User: How can a nanobody grip a site where greasy side chains sit right beside acidic ones? The target is ClpS, the adapter protein of the ATP-dependent Clp protease.

Target sequence: MNNDVEFAQDLDVKIDELIDQKITEPSKYKVIFFNDDATPMDWVIEVLVGIFKHSAESAEKVMVQIHTEGSGTVGIYTYEVAEQKAVEATTASRERGYPLQIKVEEE

Starting nanobody: QLQLVESGGGLVQAGGSMRLSCAASGFTRNYDIGWHRQAPGKQRELVAKILLDDTDYDDSVKGRFTISRDNTKNTVYLQMNSLKVEDTAVYYCAASRSFGPNRYSYWGQGTQVTVSS

Folding the sequences together gives this model.
């Protein structure tokens, strides 16, 4: 048995592991906004468009839902992406003095 | 400058109809705009509100009053049908910037509605 055969078999195993990882759908996480009595509605729309990539129309609908129902899901992502977007939106809100509350929950 | 100006009030017979207008100069459609009323000796109460295309009403006026918005004229309307003497009040247009429970920070001067029997 030579090194070329052993290397080729080892690479095939690693490729199969990568394919299996890619085929396996990761858990999905909801990013949830909660209403409050201080965050401007225009700010919520700006965040939904800029960070969560909503269209203007979709951002308006989601904003009204959160305003009316108390909370709402603004996006569904893998854990790392959901956390990154939640942190970004929270940080941007606090920089402007807004108390917008954002949580990440498994779907 | 942000300004709310009500119009359309007056005297009307019970059972009649009236439409109030709120010119909402400088307000985007992302403000919650509400019609409130204050009858003599009573506290001011929210009657109807609109945010974008979403509307809500006090139970005492459901089925009789309709709030609507004309975005091209930046005007919010309150259509009042089947008016009752107890609807007599000063009607105010108000706006809220806040995302959440209604806290109306901008107010018009009001328009008198008097319903006679």
């Amino acid at each position: 048995m030579n090194n070329d055969v052993e290397f080729a078999q080892d690479l095939d195993v690693k490729i199969d592991e990568l394919i299996d990882q890619k085929i396996t759908e990761p858990s999905k996480y909801k990013v949830i906004f909660f209403n409050d009595d201080a965050t401007p509605m225009d700010w919520v729309i700006e965040v939904l468009v800029g960070i969560f990539k909503h269209s203007a129309e979709s951002a308006e609908k989601v904003m009204v839902q959160i305003h009316t129902e108390g909370s709402g899901t603004v996006g569904i992502y893998t854990y790392e992406v959901a956390e990154q977007k939640a942190v970004e939106a929270t940080t941007a809100s606090r920089e402007r003095g807004y108390p917008l509350q954002i949580k990440v929950e498994e779907e | 400058q942000l300004q709310l100006v009500e119009s359309g009030g007056g005297l009307v017979q019970a059972g009649g109809s009236m439409r109030l207008s709120c010119a909402a100069s400088g307000f985007t459609r992302n403000y919650d705009i509400g019609w409130h009323r204050q009858a003599p000796g009573k506290q001011r109460e929210l009657v109807a509100k609109i945010l974008l295309d979403d509307t809500d009403y006090d139970d005492s006026v459901k089925g009789r009053f309709t709030i609507s918005r004309d975005n091209t004229k930046n005007t919010v309307y309150l259509q009042m049908n089947s008016l009752k003497v107890e609807d007599t009040a000063v009607y105010y247009c108000a706006a809220s910037r806040s995302f959440g429970p209604n806290r109306y920070s901008y107010w018009g001067q009001g328009t008198q509605v008097t319903v006679s029997s």

Reply: It has to cover nonpolar surface while leaving charged groups with water or a polar partner. At the start, binder F99 in CDR3 sits in a pocket lined by target N35, T39, M41, V44, M63, I66, H67 and L100. Binder L51 and L52 lie against the helix carrying target V64, while polar binder residues meet target D37, D42 and E60. Numbering is sequential along each chain, with no antibody scheme. All structures and outcomes here are model predictions, untested by experiment.

User: What does the first trial, R103L in CDR3, do?

Reply: Predicted affinity is about unchanged. Leucine gives up arginine's salt bridge with target D37 but still rests against it, so that charge pair seems dispensable. The starting design remains the current lead, and only an improvement replaces it.

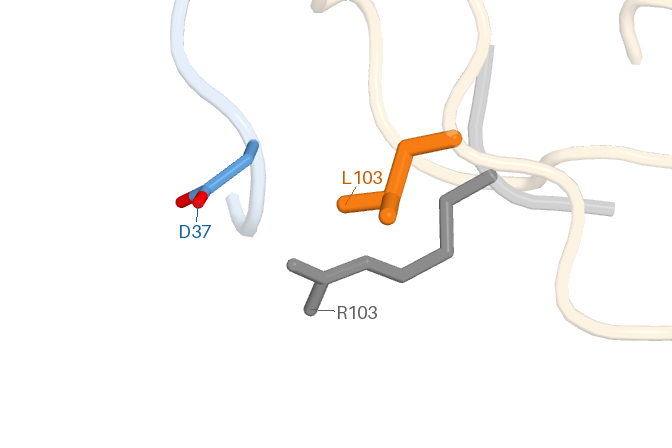
R103L beside target D37, with the old side chain gray, the new one orange and target residues blue. Here and below, any dashes link polar atoms that lie close in one sampled model; some don't hold up in repeat predictions, and the text doesn't count them.

User: And an aromatic there, R103Y?

Reply: Computed binding stays level. Tyrosine only grazes target D37, suggesting that even close contact here adds little.

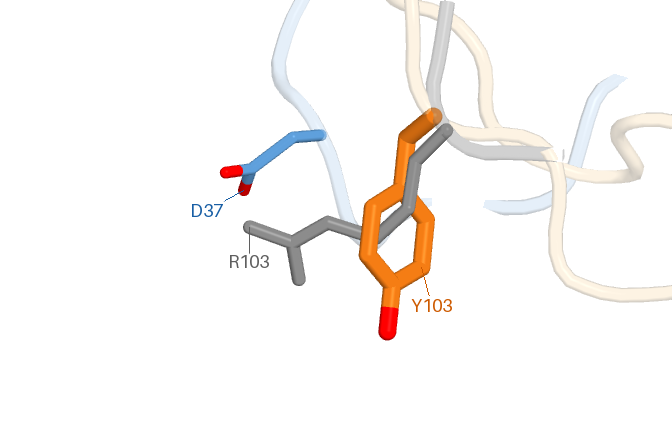
R103Y with target D37.

User: What about F99H, also in CDR3?

Reply: Predicted affinity holds steady. Histidine loses the ring's contacts with target M63, I66, H67 and L100, but hydrogen bonds to target D36. The polar gain may offset the lost packing.

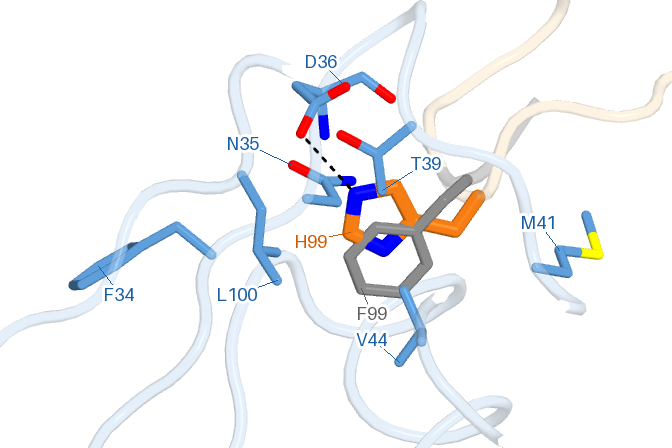
F99H among target F34, N35, D36, T39, M41, V44 and L100.

User: How does D32K, a charge reversal in CDR1, fare?

Reply: It is expected to bind about as well. Aspartate's hydrogen bond to target H67 goes, and lysine merely brushes target M41 and H67. The backbone of binder F99 picks up a bond to that histidine, perhaps compensating.

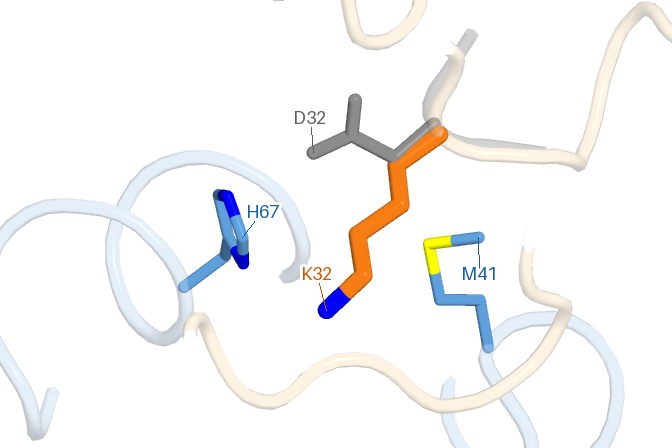
D32K with target M41 and H67.

User: What comes of P101R in CDR3?

Reply: Computed binding hardly moves. Proline skims target N35 and D36, whereas arginine leans on target H67 and bonds to the backbone of target T68. Meanwhile, binder F99 loses its backbone bond to target D36, so this looks like an even trade.

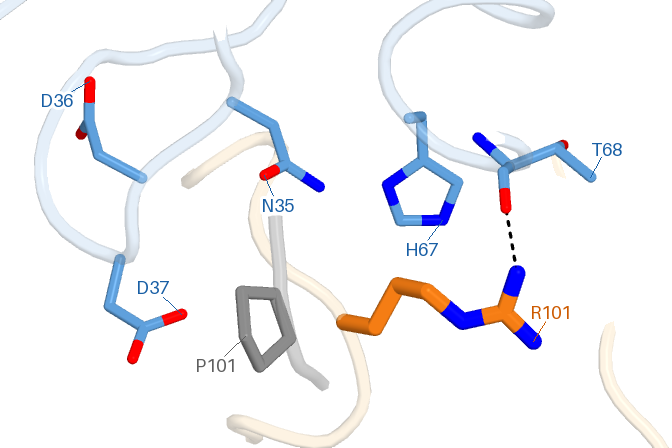
P101R with target N35, D36, D37, H67 and T68.

User: And N30Y in CDR1?

Reply: Predicted affinity rises sharply. Asparagine hydrogen bonds to target D42; tyrosine instead lies across target M41, D42, I45 and E60 and hydrogen bonds to E60. A ring with a polar tip plausibly suits this greasy patch with acidic edges. Although binder D32 lets go of target H67, and binder L51 of target M63, the N30Y design becomes the current lead.

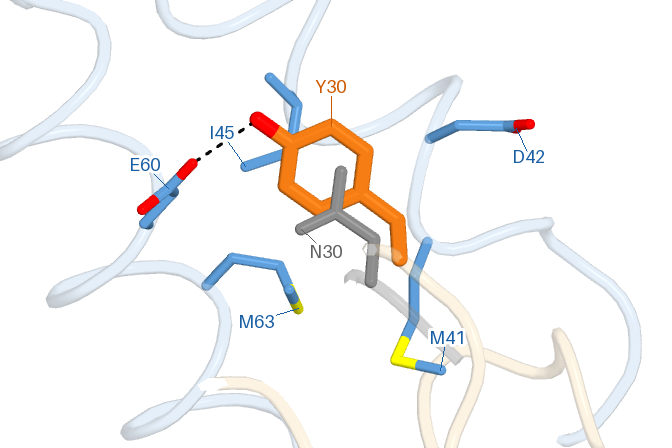
N30Y with target M41, D42, I45, E60 and M63.

User: What does R97K in CDR3 do to that design?

Reply: It is expected to be a much weaker binder. Lysine keeps the backbone bond to target M41 but loses arginine's contact with target P40, and binder Y30 comes off target M41. Charge alone apparently cannot replace arginine's longer, flat-ended shape, so R97 stays.

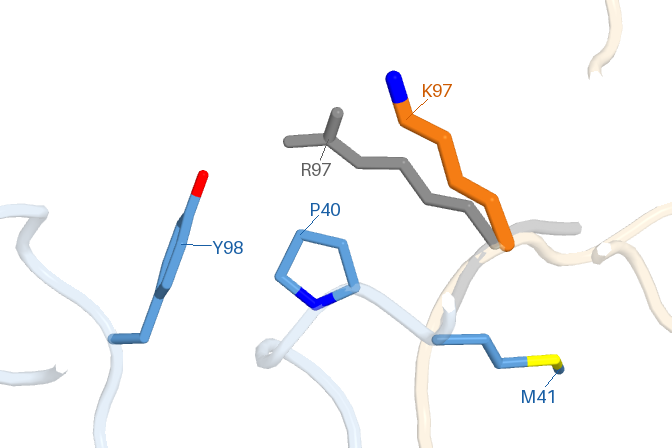
R97K with target P40, M41 and Y98.

User: How about R103V?

Reply: Predicted affinity is much the same. In the current lead, arginine bonds to the backbone of target D37, which valine scarcely reaches. As with leucine and tyrosine, the position appears tolerant.

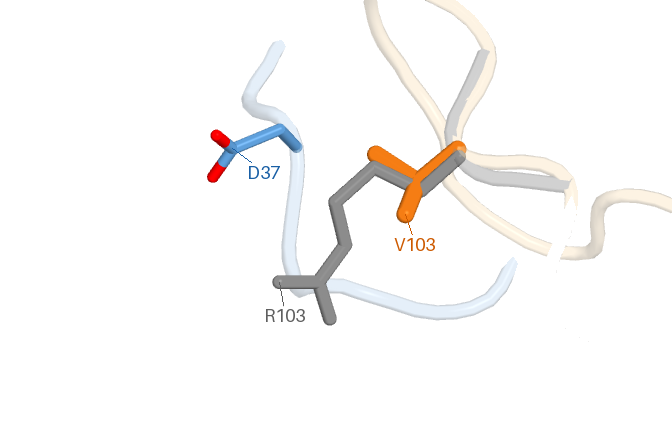
R103V with target D37.

User: What happens with Y30F?

Reply: Computed binding goes down. Removing the hydroxyl removes the hydrogen bond to target E60, and the ring keeps no steady target contact. Binder L51 and D54 also lose packing. The hydroxyl probably holds the ring in place, and tyrosine is retained.

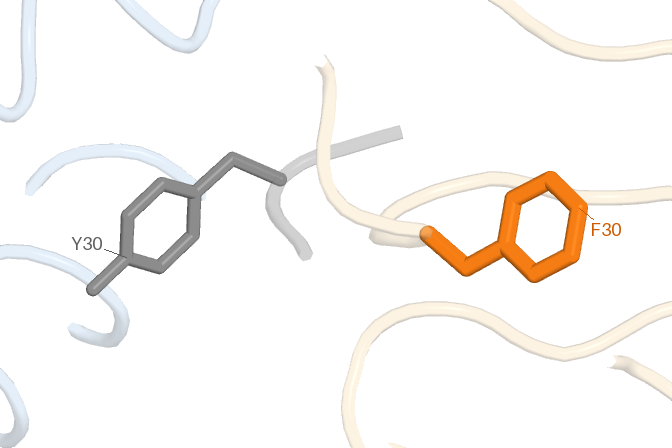
Y30F, with the old binder laid onto the new pose and no target residues drawn.

User: And next door, R29Y?

Reply: There is little change in predicted affinity. The salt bridge with target E60 gives way to a glancing touch. Exposed charge pairs often contribute little because water competes for them, and a new bond from binder T28 to target D42 may also compensate.

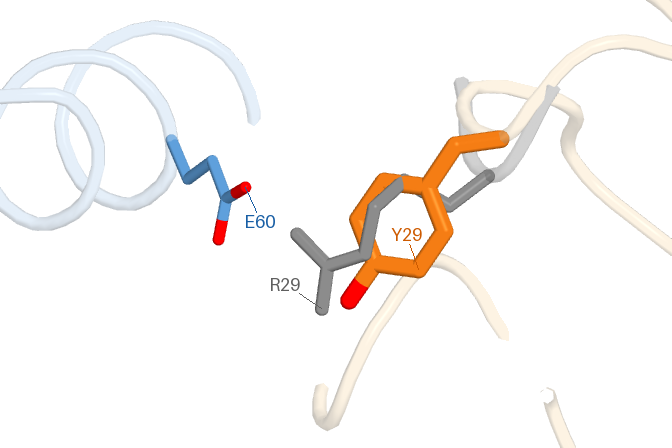
R29Y with target E60.

User: What about T28N in the same loop?

Reply: Computed binding is essentially unchanged. Threonine has no lasting target contact, while asparagine hydrogen bonds to target D42. Binder L52 slips off target V64, however, and the added bond brings no evident net benefit.

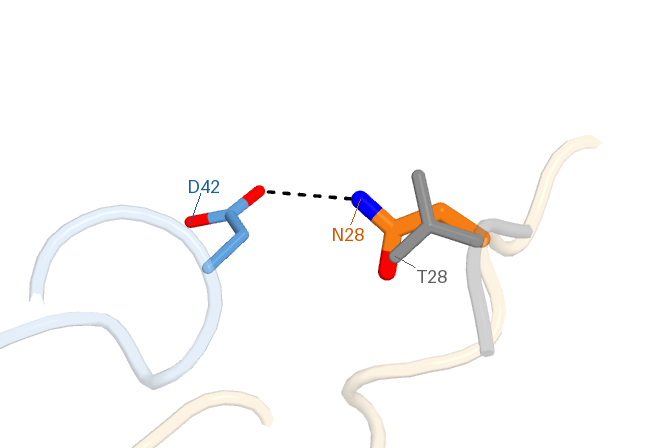
T28N with target D42.

User: How does Y30K fare?

Reply: Predicted affinity falls steeply. Lysine forms a salt bridge with target D42 but abandons tyrosine's contacts with target M41, I45 and E60. Matching the local charge seems a poor substitute for covering the patch.

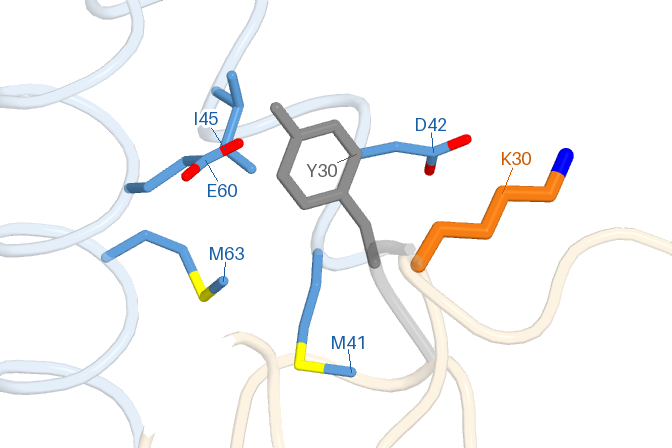
Y30K with target M41, D42, I45, E60 and M63.

User: What does G100N in CDR3 do?

Reply: Predicted affinity decreases. Asparagine keeps the backbone bond to target D36 and adds contact with target D37, but the backbone bond to target H67 disappears. Binder F99 also loses target L100, and binder Y30 loses target M41, so the cost may lie in disturbed packing elsewhere.

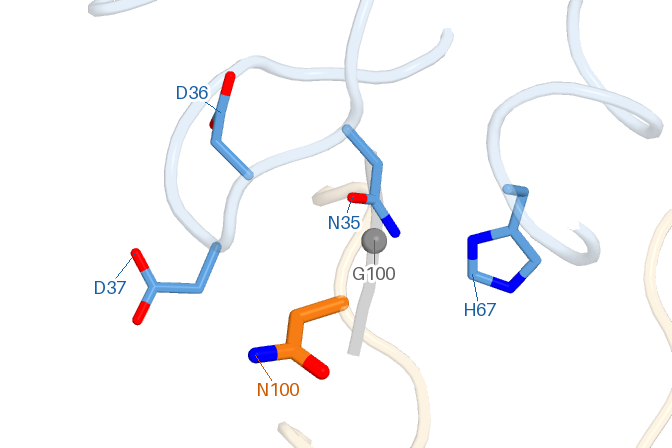
G100N with target N35, D36, D37 and H67.

User: And S98K in that loop?

Reply: It is expected to be a comparable binder. Serine rests against target D37, and lysine extends that contact to target A38. No salt bridge forms, which may be why the added charge earns nothing.

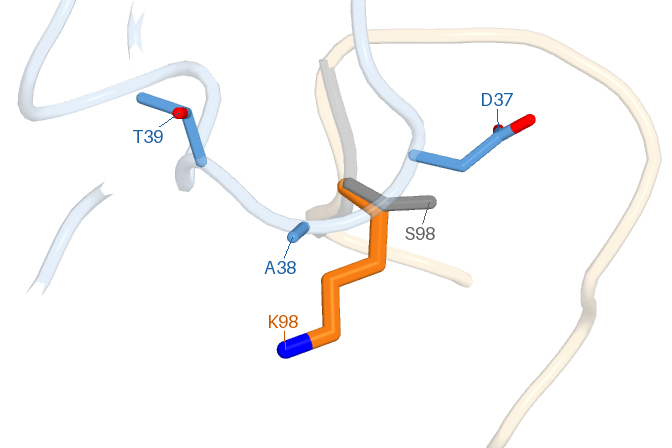
S98K with target D37, A38 and T39.

User: What about L52D in CDR2?

Reply: Computed binding goes down a long way. Leucine nestles against target E60 and V64, while aspartate makes only faint contact with V64. The likely penalty is lost nonpolar contact combined with a negative charge near the target's glutamate.

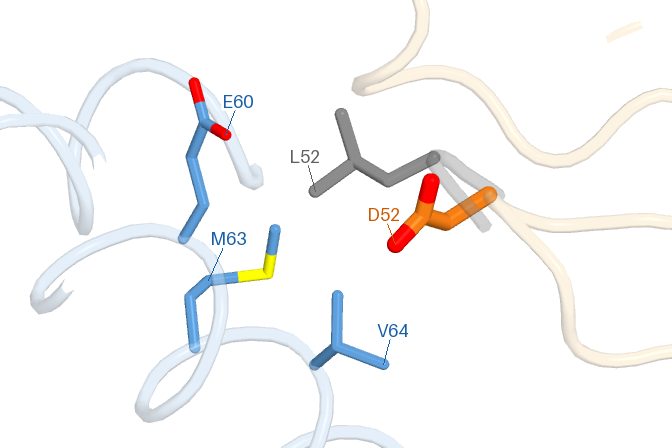
L52D with target E60, M63 and V64.

User: How does G100V turn out?

Reply: Predicted affinity stays about where it is. Valine loses glycine's backbone bond to target D36, but lies against target D36 and D37 and keeps the bond to target H67. Simply adding a side chain therefore seems not to explain the asparagine result.

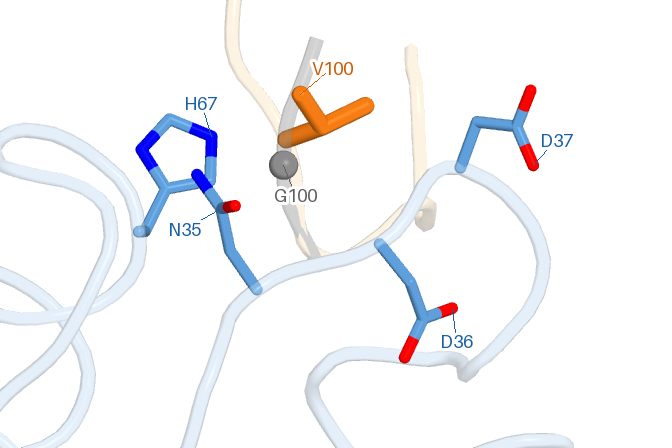
G100V with target N35, D36, D37 and H67.

User: And D54I in CDR2?

Reply: This is expected to be a weaker binder. Both side chains touch target V64, but with isoleucine, binder L52 loses that valine and binder Y30 loses target M41. The branched side chain may crowd its neighbor without adding useful contact.

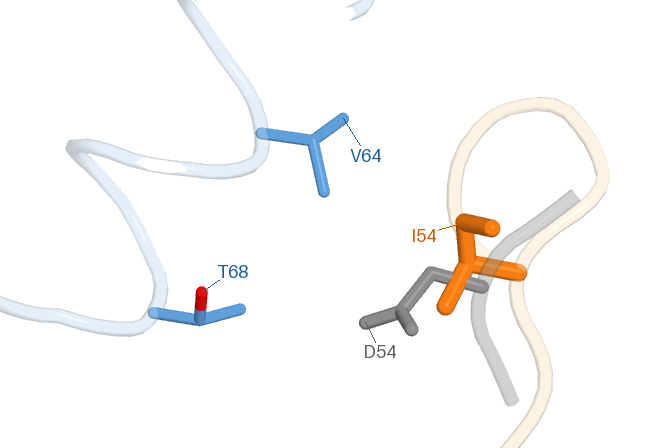
D54I with target V64 and T68.

User: What comes of T28R?

Reply: Predicted affinity falls. Arginine makes a salt bridge with target D42 where threonine has no steady partner. Binder Y30, though, switches its hydrogen bond from target E60 to D42, and binder L51 and D54 lose packing. Unlike asparagine, arginine may pull the binder into a less favorable pose.

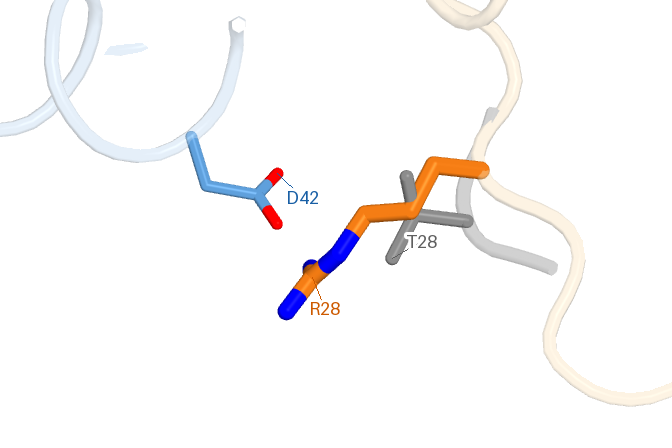
T28R with target D42, the old binder laid onto the new pose.

User: What about F99L?

Reply: Predicted affinity increases, and the edit joins N30Y in the current lead. Leucine keeps phenylalanine's contacts with target N35, T39, V44 and I66 but not its wider reach. Its backbone loses the bond to target D36 and takes over the one to target H67 from binder G100. Binder D32 regains target H67, and binder L51 regains target M63. Leucine may fit the pocket more easily, but those regained contacts also appear in weaker designs, so the contacts do not fully explain the gain.

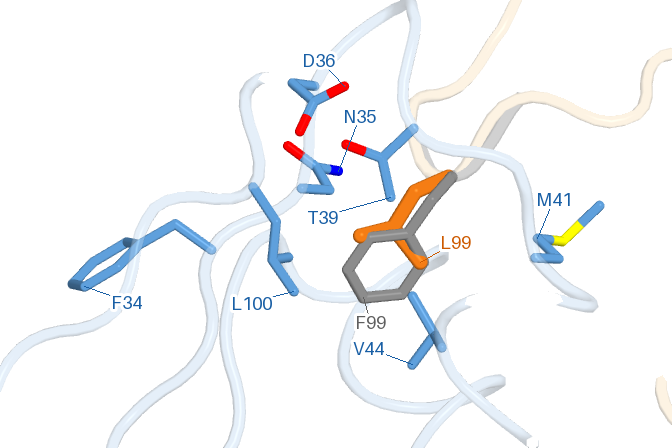
F99L among target F34, N35, D36, T39, M41, V44 and L100.

User: Which design is best overall?

Reply: The one carrying N30Y and F99L. It is expected to be a much stronger binder than the start, and its interface is modelled with confidence.

Final nanobody: QLQLVESGGGLVQAGGSMRLSCAASGFTRYYDIGWHRQAPGKQRELVAKILLDDTDYDDSVKGRFTISRDNTKNTVYLQMNSLKVEDTAVYYCAASRSLGPNRYSYWGQGTQVTVSS

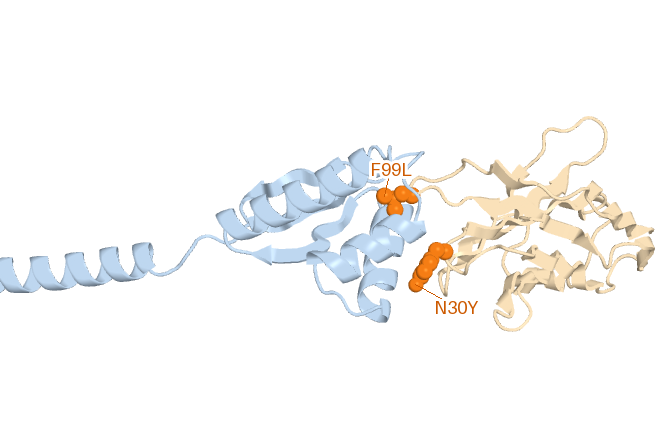
The final complex, with the target pale blue, the binder pale orange and the side chains that differ from the start as orange spheres.

User: So what does this target want from a binder?

Reply: The predictions favor tyrosine at binder position 30, covering target M41 and I45 while bonding to target E60; neither phenylalanine nor lysine replaces it. At binder position 99 they favor leucine over phenylalanine in the pocket, with CDR3 backbone bonds along the rim. They also favor keeping binder R97 against target P40, and binder L52 and D54 along the helix bearing target E60 and V64. Binder positions 29, 32, 98, 101 and 103 tolerate the substitutions tried.

On the binder, the predictions disfavor aspartate at 52, isoleucine at 54, lysine at 97 and asparagine at 100. They also disfavor a salt bridge to target D42 from binder position 28 or 30 when it costs the tyrosine's hold on target E60. Despite the site's acidic edges, well-fitted nonpolar contact anchored by hydrogen bonds does more for predicted affinity than added positive charge.